The starting design is a 63-residue minibinder that lays two helices and their connecting loop against a largely helical surface of its target, a DUF4143 domain-containing protein from Pyrococcus furiosus. All structures and binding outcomes described here are predictions, with no experimental measurements behind them.

Target sequence: MLTLTFLHNDGVKDTGHRIENIVALELLRRKYYQEPRLEIRYWMDSKGEVDFVVLTGFEVKELIQVSYSIDDIETKQREVGALLRASRLLKCNNLTVVTWDYEGTEVYKGKRVRFVPLWKWLLG

Starting binder sequence: MSAEEKAAKKFKEWVKLLSEMLENGVEYSKEDKEDYAEIVAFMAKKFNLPDEDTEKLLKKLKQ

On the binder's first helix, F11 and W14 cover target L123, W14 also reaches target L122 and E26, and M21 rests on target R29 and Y33. Binder Y28, in the loop, meets target L25. The second helix presents D32, D35 and E38 to target N21 and R18, and Y36 to target L25. Binder I39, F42, M43, K46 and F47 then spread over a hydrophobic patch formed by target W100, L118, W119, L122 and L123.

The first candidate carries A7->Y, replacing a first-helix alanine that only grazes target W119 and L123. Against the starting design, it wins on predicted affinity by a wide margin and is carried forward. The tyrosine lies against target W119, K120 and L123, and binder K10 gains contact with target L123. The ring probably covers nonpolar surface that a methyl group leaves exposed.

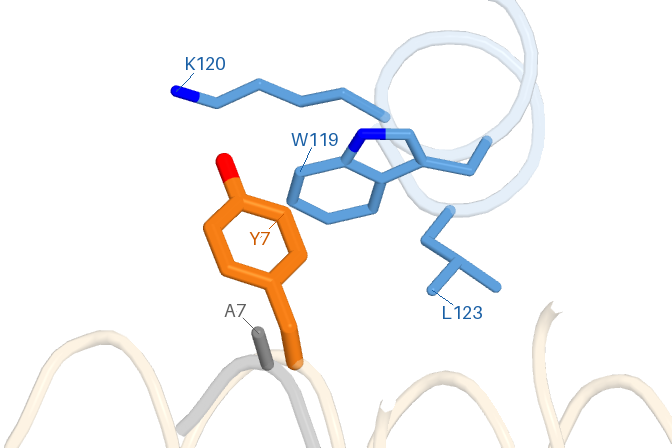
A7->Y beside target W119, K120 and L123, with the old side chain gray, the new one orange and target residues blue. The close-ups each come from a single predicted structure, whose polar contacts are dashed; some don't hold up in repeat predictions, and the text doesn't count them.

The mutation W14->F replaces an indole that hydrogen-bonds to target E26 and contacts target L122 and L123. The computed verdict for binding is essentially no change, and W14 stays. Phenylalanine keeps only target L123, while binder I39 picks up target W119, suggesting that the indole's hydrogen bond is dispensable here.

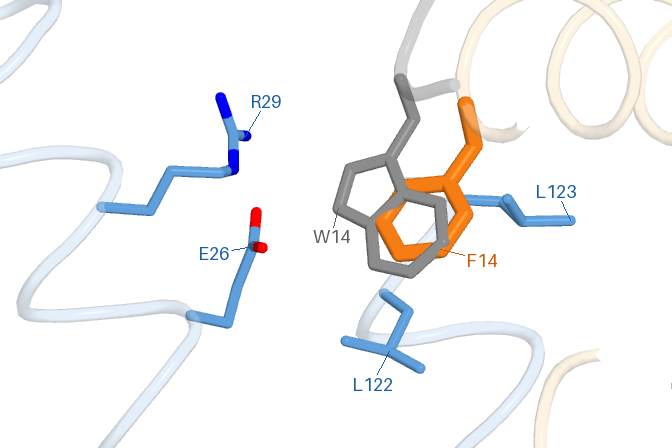
W14->F with target E26, R29, L122 and L123.

D35->L and E38->D alter two second-helix residues that form salt bridges with target R18; D35 also touches target I22 and hydrogen-bonds to target N21. Modelled engagement of the target wanes sharply. Leucine retains only the packing, the shorter D38 makes no lasting contact, and binder D32 loses its bond to target N21. Dismantling this polar network is the likely cause.

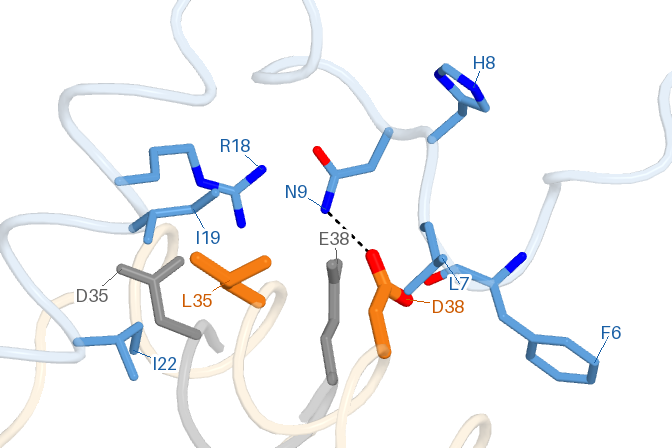
D35->L and E38->D with target residues including R18, I19 and I22.

M21->S shortens the side chain resting on target R29 and Y33, while D32->I replaces one that hydrogen-bonds to target N21 and touches target L25. The predicted direction for binding is downward. Serine scarcely reaches its partners, and although isoleucine contacts target N21 and L25, neither it nor binder D35 hydrogen-bonds to that asparagine. Either site could be responsible.

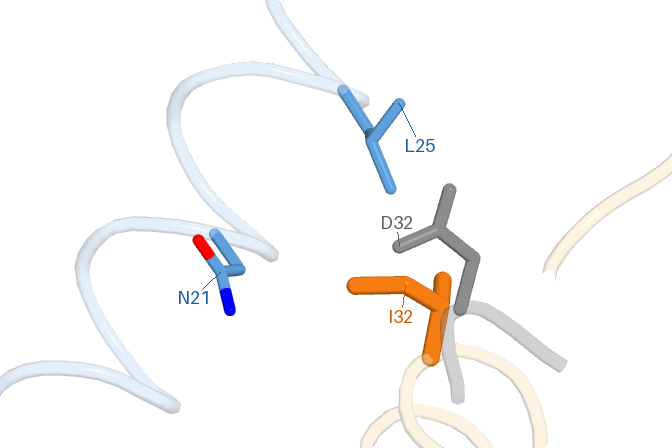
D32->I with target N21 and L25.

The next candidate combines F11->D, at a ring lying on target L123, with N24->Q, at a first-helix residue that brushes target Y33. Against the best design so far, it loses heavily on predicted affinity. The binder docks differently, with D11 against target R41 and Q24 out of contact. A carboxylate plausibly suits the hydrophobic patch poorly, though neither mutation is tested alone.

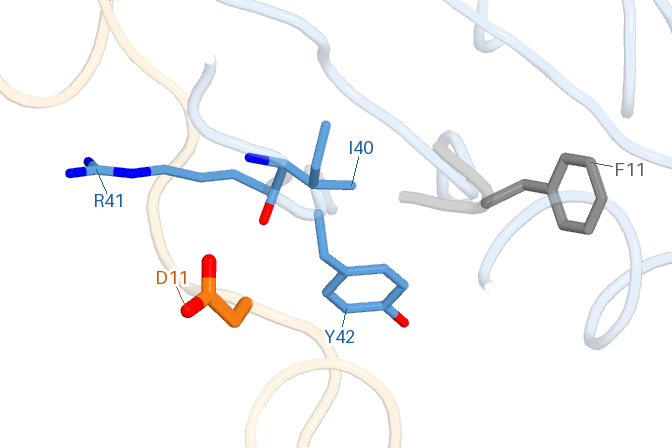
F11->D with target I40, R41 and Y42, the earlier binder superposed on the candidate's pose.

L17->W enlarges a first-helix contact with target R29, and K46->L replaces a second-helix lysine lying along target W119. The computed verdict is severe impairment of binding. Both new residues keep those partners and binder I39 gains target W119, but binder W14 loses target L122 and binder M21 loses target R29. The added bulk may displace neighbours on the first helix, although the lysine's removal could also matter.

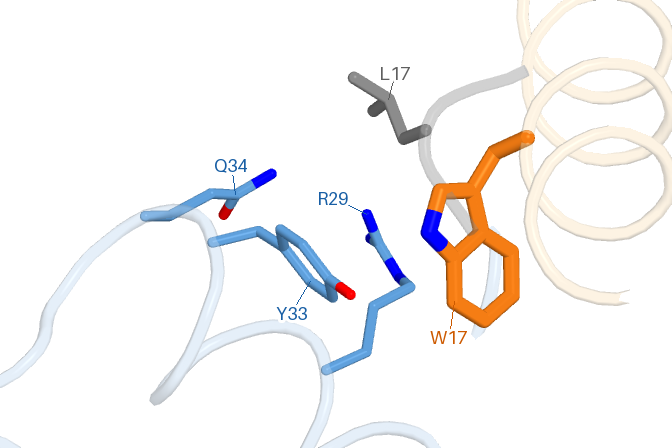
L17->W with target R29, Y33 and Q34.

D35->Q changes the residue facing target R18, N21 and I22, and K46->P changes the one on target W119. Predicted engagement falls steeply. The binder adopts another pose, in which Q35 hydrogen-bonds to target H17 and P46 has no stable partner. Proline may distort the second helix, and glutamine may be too long for the original polar site.

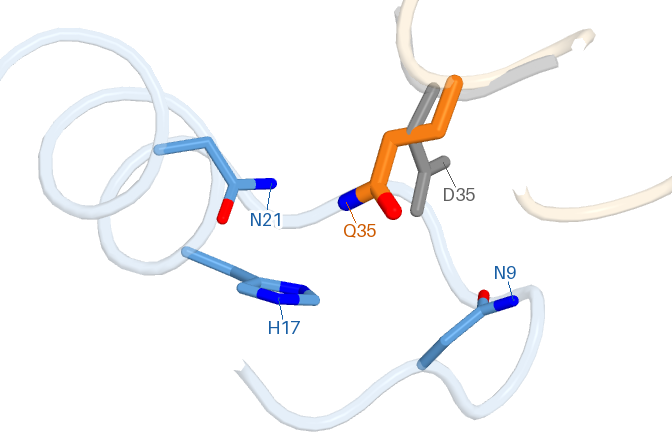
D35->Q with target N9, H17 and N21, the earlier binder superposed on the candidate's pose.

N24->F, at the glancing contact with target Y33, is paired with D32->N, at the contact with target N21 and L25. Expected binding moves far downward. The binder cannot be placed reliably on the target, so no contacts are available to explain the result.

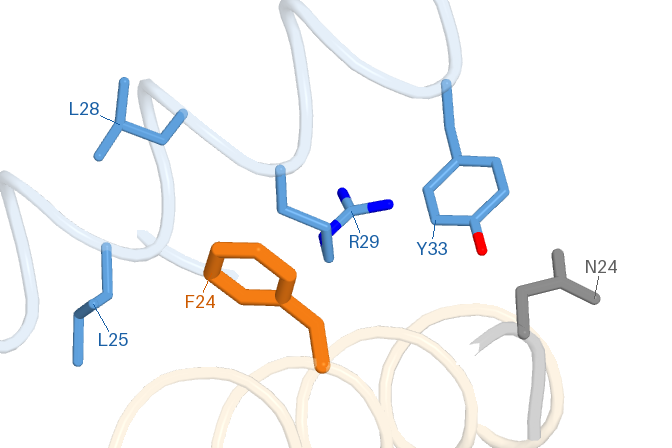
N24->F with target L25, L28, R29 and Y33, the candidate superposed on the earlier pose.

Y28->D replaces the loop tyrosine that leans on target L25. This candidate loses to the best design so far on predicted affinity. Aspartate finds no steady partner, which suggests that the ring usefully shields that leucine.

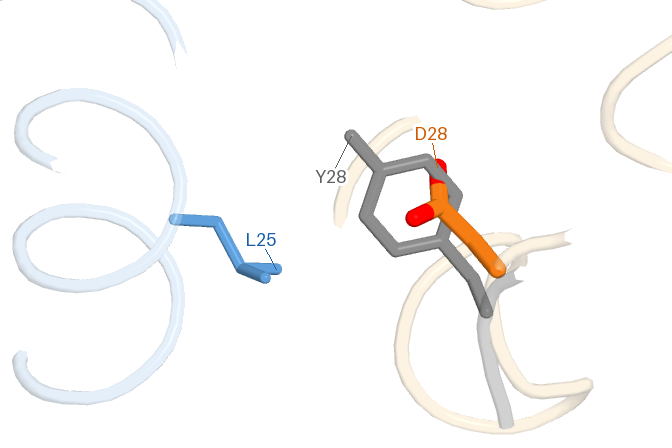
Y28->D with target L25.

W14->E replaces the indole on target E26, L122 and L123, and L18->E replaces a first-helix leucine with no regular target contact. The modelled verdict is greatly impaired binding. In a rearranged complex, E14 only skims target I40 and R41, and E18 skims target K31. In the original pose, E14 would probably be repelled by target E26, and losing two hydrophobic residues may also unsettle the binder's fold.

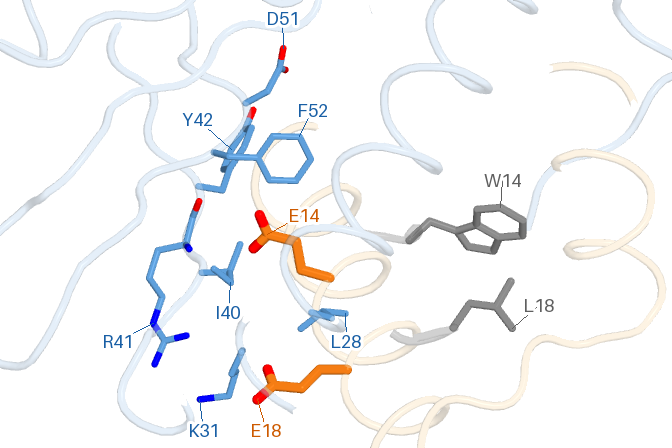
W14->E and L18->E with target residues including K31, I40 and R41, the earlier binder superposed on the candidate's pose.

M21->D revisits the contact with target R29 and Y33, and D32->S the contact with target N21 and L25. Predicted engagement intensifies, and both mutations join Y7 in the best design so far. D21 forms a salt bridge with target R29 and a hydrogen bond with target Y33. S32 releases target L25 but keeps the bond to target N21, while binder Y36 gains one to target E26. Better polar pairing probably underlies the gain.

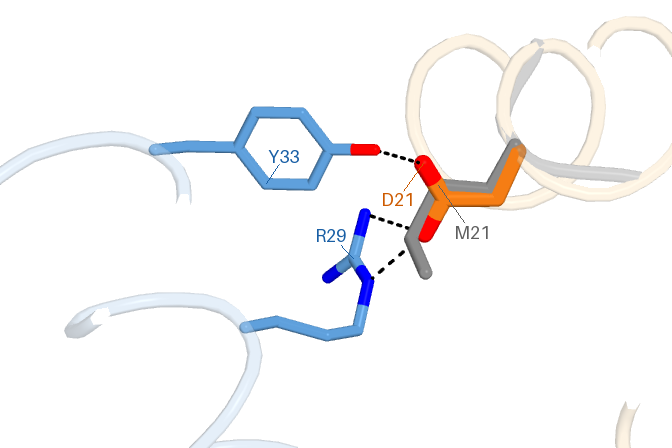
M21->D with target R29 and Y33, the earlier binder superposed on the candidate's pose.

D21->K reverses the charge facing target R29 and Y33, and Y28->F removes the hydroxyl from the ring on target L25. The computed direction for binding is steeply downward. Lysine hardly meets target R29, F28 leaves the interface, and binder W14 and S32 lose their bonds to target E26 and N21, respectively. Repulsion from the arginine is a likely contributor.

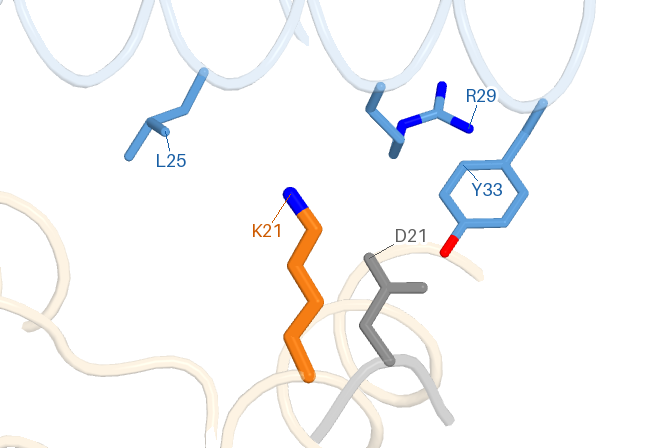
D21->K with target L25, R29 and Y33.

Y7->A removes the ring on target W119, K120 and L123, while W14->F again alters the contact with target E26, L122 and L123. The candidate trails the best design so far by a large margin in predicted affinity. Alanine merely grazes target L123, and phenylalanine holds only target L122. The earlier single mutations point to the missing tyrosine as the main cost.

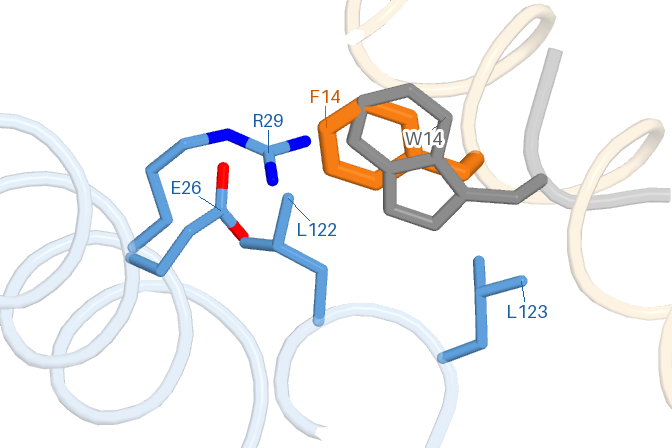
W14->F with target E26, R29, L122 and L123.

S29->A changes a loop residue without a stable target contact, and E38->R changes a salt-bridge partner of target R18. The predicted verdict for binding is impairment. A29 remains uninvolved, whereas R38 brings a positive charge close to target R18, presumably turning attraction into repulsion.

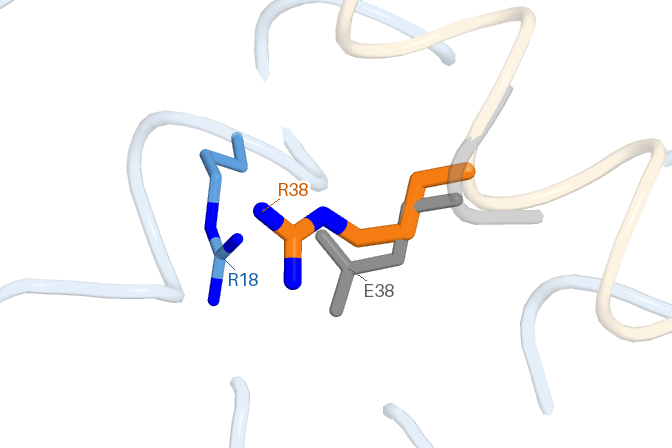
E38->R with target R18.

S29->V, at the same loop position, accompanies I39->Y, at a second-helix residue nestled among target W100, L118 and L122. Computed engagement wanes markedly. No dependable pose emerges, so crowding of that hydrophobic site by tyrosine is only a conjecture.

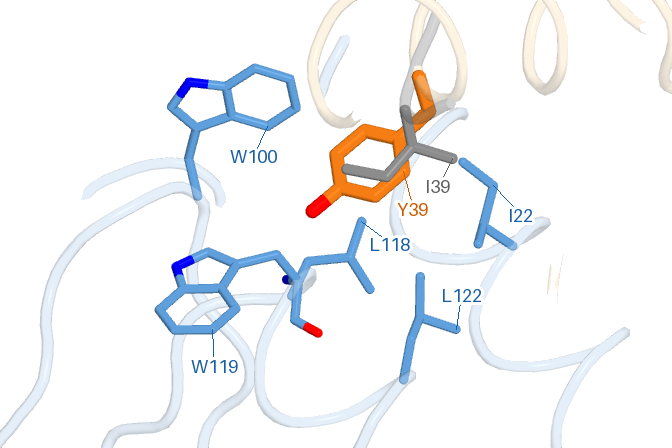
I39->Y with target I22, W100, L118, W119 and L122.

S32->D restores the starting residue where serine hydrogen-bonds to target N21. Predicted binding shifts downward. Aspartate keeps that bond and regains target L25, but binder Y36 loses its bond to target E26. Serine therefore contributes in its own right, perhaps by letting the second helix settle so that Y36 can reach its partner.

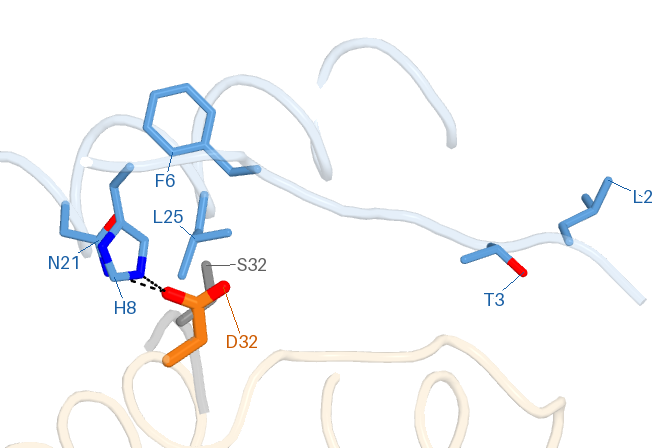
S32->D with target residues including N21 and L25.

L17->S replaces a leucine that now only brushes target R29, and D35->N neutralizes the aspartate engaging target R18, N21 and I22. This candidate beats the best design so far on predicted affinity, and both mutations are kept. S17 hydrogen-bonds to target R29, with the backbone also taking part. N35 gives up the salt bridge but hydrogen-bonds to target R18 and N21 and preserves the packing. A new polar anchor alongside a largely intact network may explain the gain, although the two contributions cannot be separated.

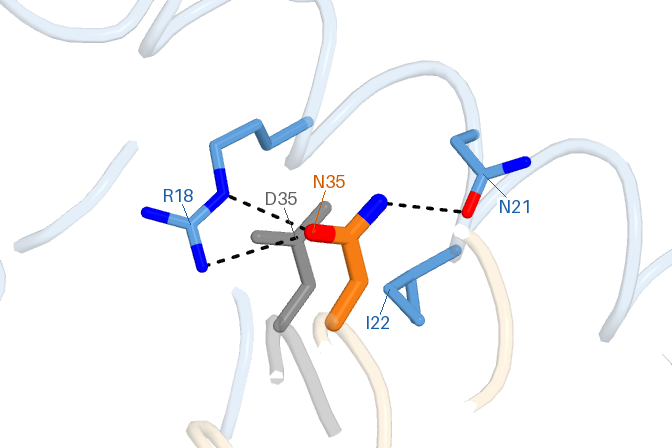
D35->N with target R18, N21 and I22.

L22->I alters a first-helix residue with no steady partner on the target, and F42->Y adds a hydroxyl to the ring on target W100 and W119. The modelled verdict for binding is no appreciable change, and neither mutation is retained. The isoleucine stays out of contact and the tyrosine meets both tryptophans, so the hydroxyl appears to add little.

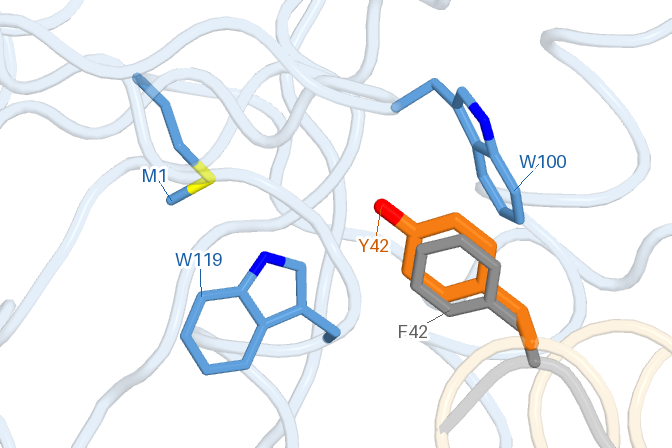
F42->Y with target M1, W100 and W119.

D21->P replaces the aspartate bonded to target R29 and Y33, and Y36->F alters the tyrosine that lies on target I22, L25 and E26 and hydrogen-bonds to the last. The expected direction for binding is downward. Proline makes only a backbone hydrogen bond with target Y33, and phenylalanine keeps target I22 and L25 but loses E26. New contacts from binder E23 to target Y32 and from binder I39 to target I22 apparently fail to offset the missing polar bonds.

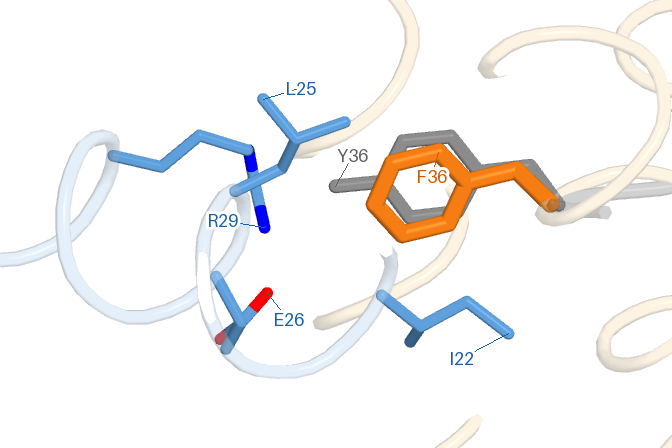
Y36->F with target I22, L25, E26 and R29.

The best design overall carries A7->Y, L17->S, M21->D, D32->S and D35->N. Its interface is modelled with confidence, and it is predicted to bind far better than the starting design.

Final binder sequence: MSAEEKYAKKFKEWVKSLSEDLENGVEYSKESKENYAEIVAFMAKKFNLPDEDTEKLLKKLKQ

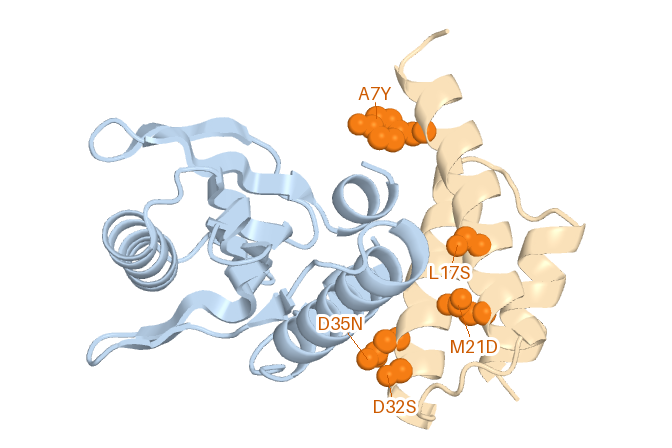
The final complex, with the target pale blue, the binder pale orange and side chains that differ from the start as orange spheres.

The predictions favor broad nonpolar cover of the target patch around W100, W119 and L123. Tyrosine at binder position 7 is the clearest single gain, and binder F11, W14, I39, F42, M43, F47 and the side chains of K10 and K46 complete the cover. Positions 14 and 42 appear to tolerate a related aromatic ring. Along the target's more polar stretch, the favored binder residues are S17 and D21 for target R29, with D21 also bonding to target Y33; a small hydrogen-bonding S32 for target N21; and N35 with an acidic E38 for target R18. Binder Y28 and Y36 shield target L25, and the Y36 hydroxyl reaches target E26. Aspartate at binder position 28, or in place of serine at 32, lowers predicted binding on its own. On the less certain evidence of paired mutations, the predictions also disfavor acids at binder positions 11 and 14, positive charges at 21 and 38, purely nonpolar side chains at 32 and 35, bulky aromatics at 17 and 39, and proline in either helix.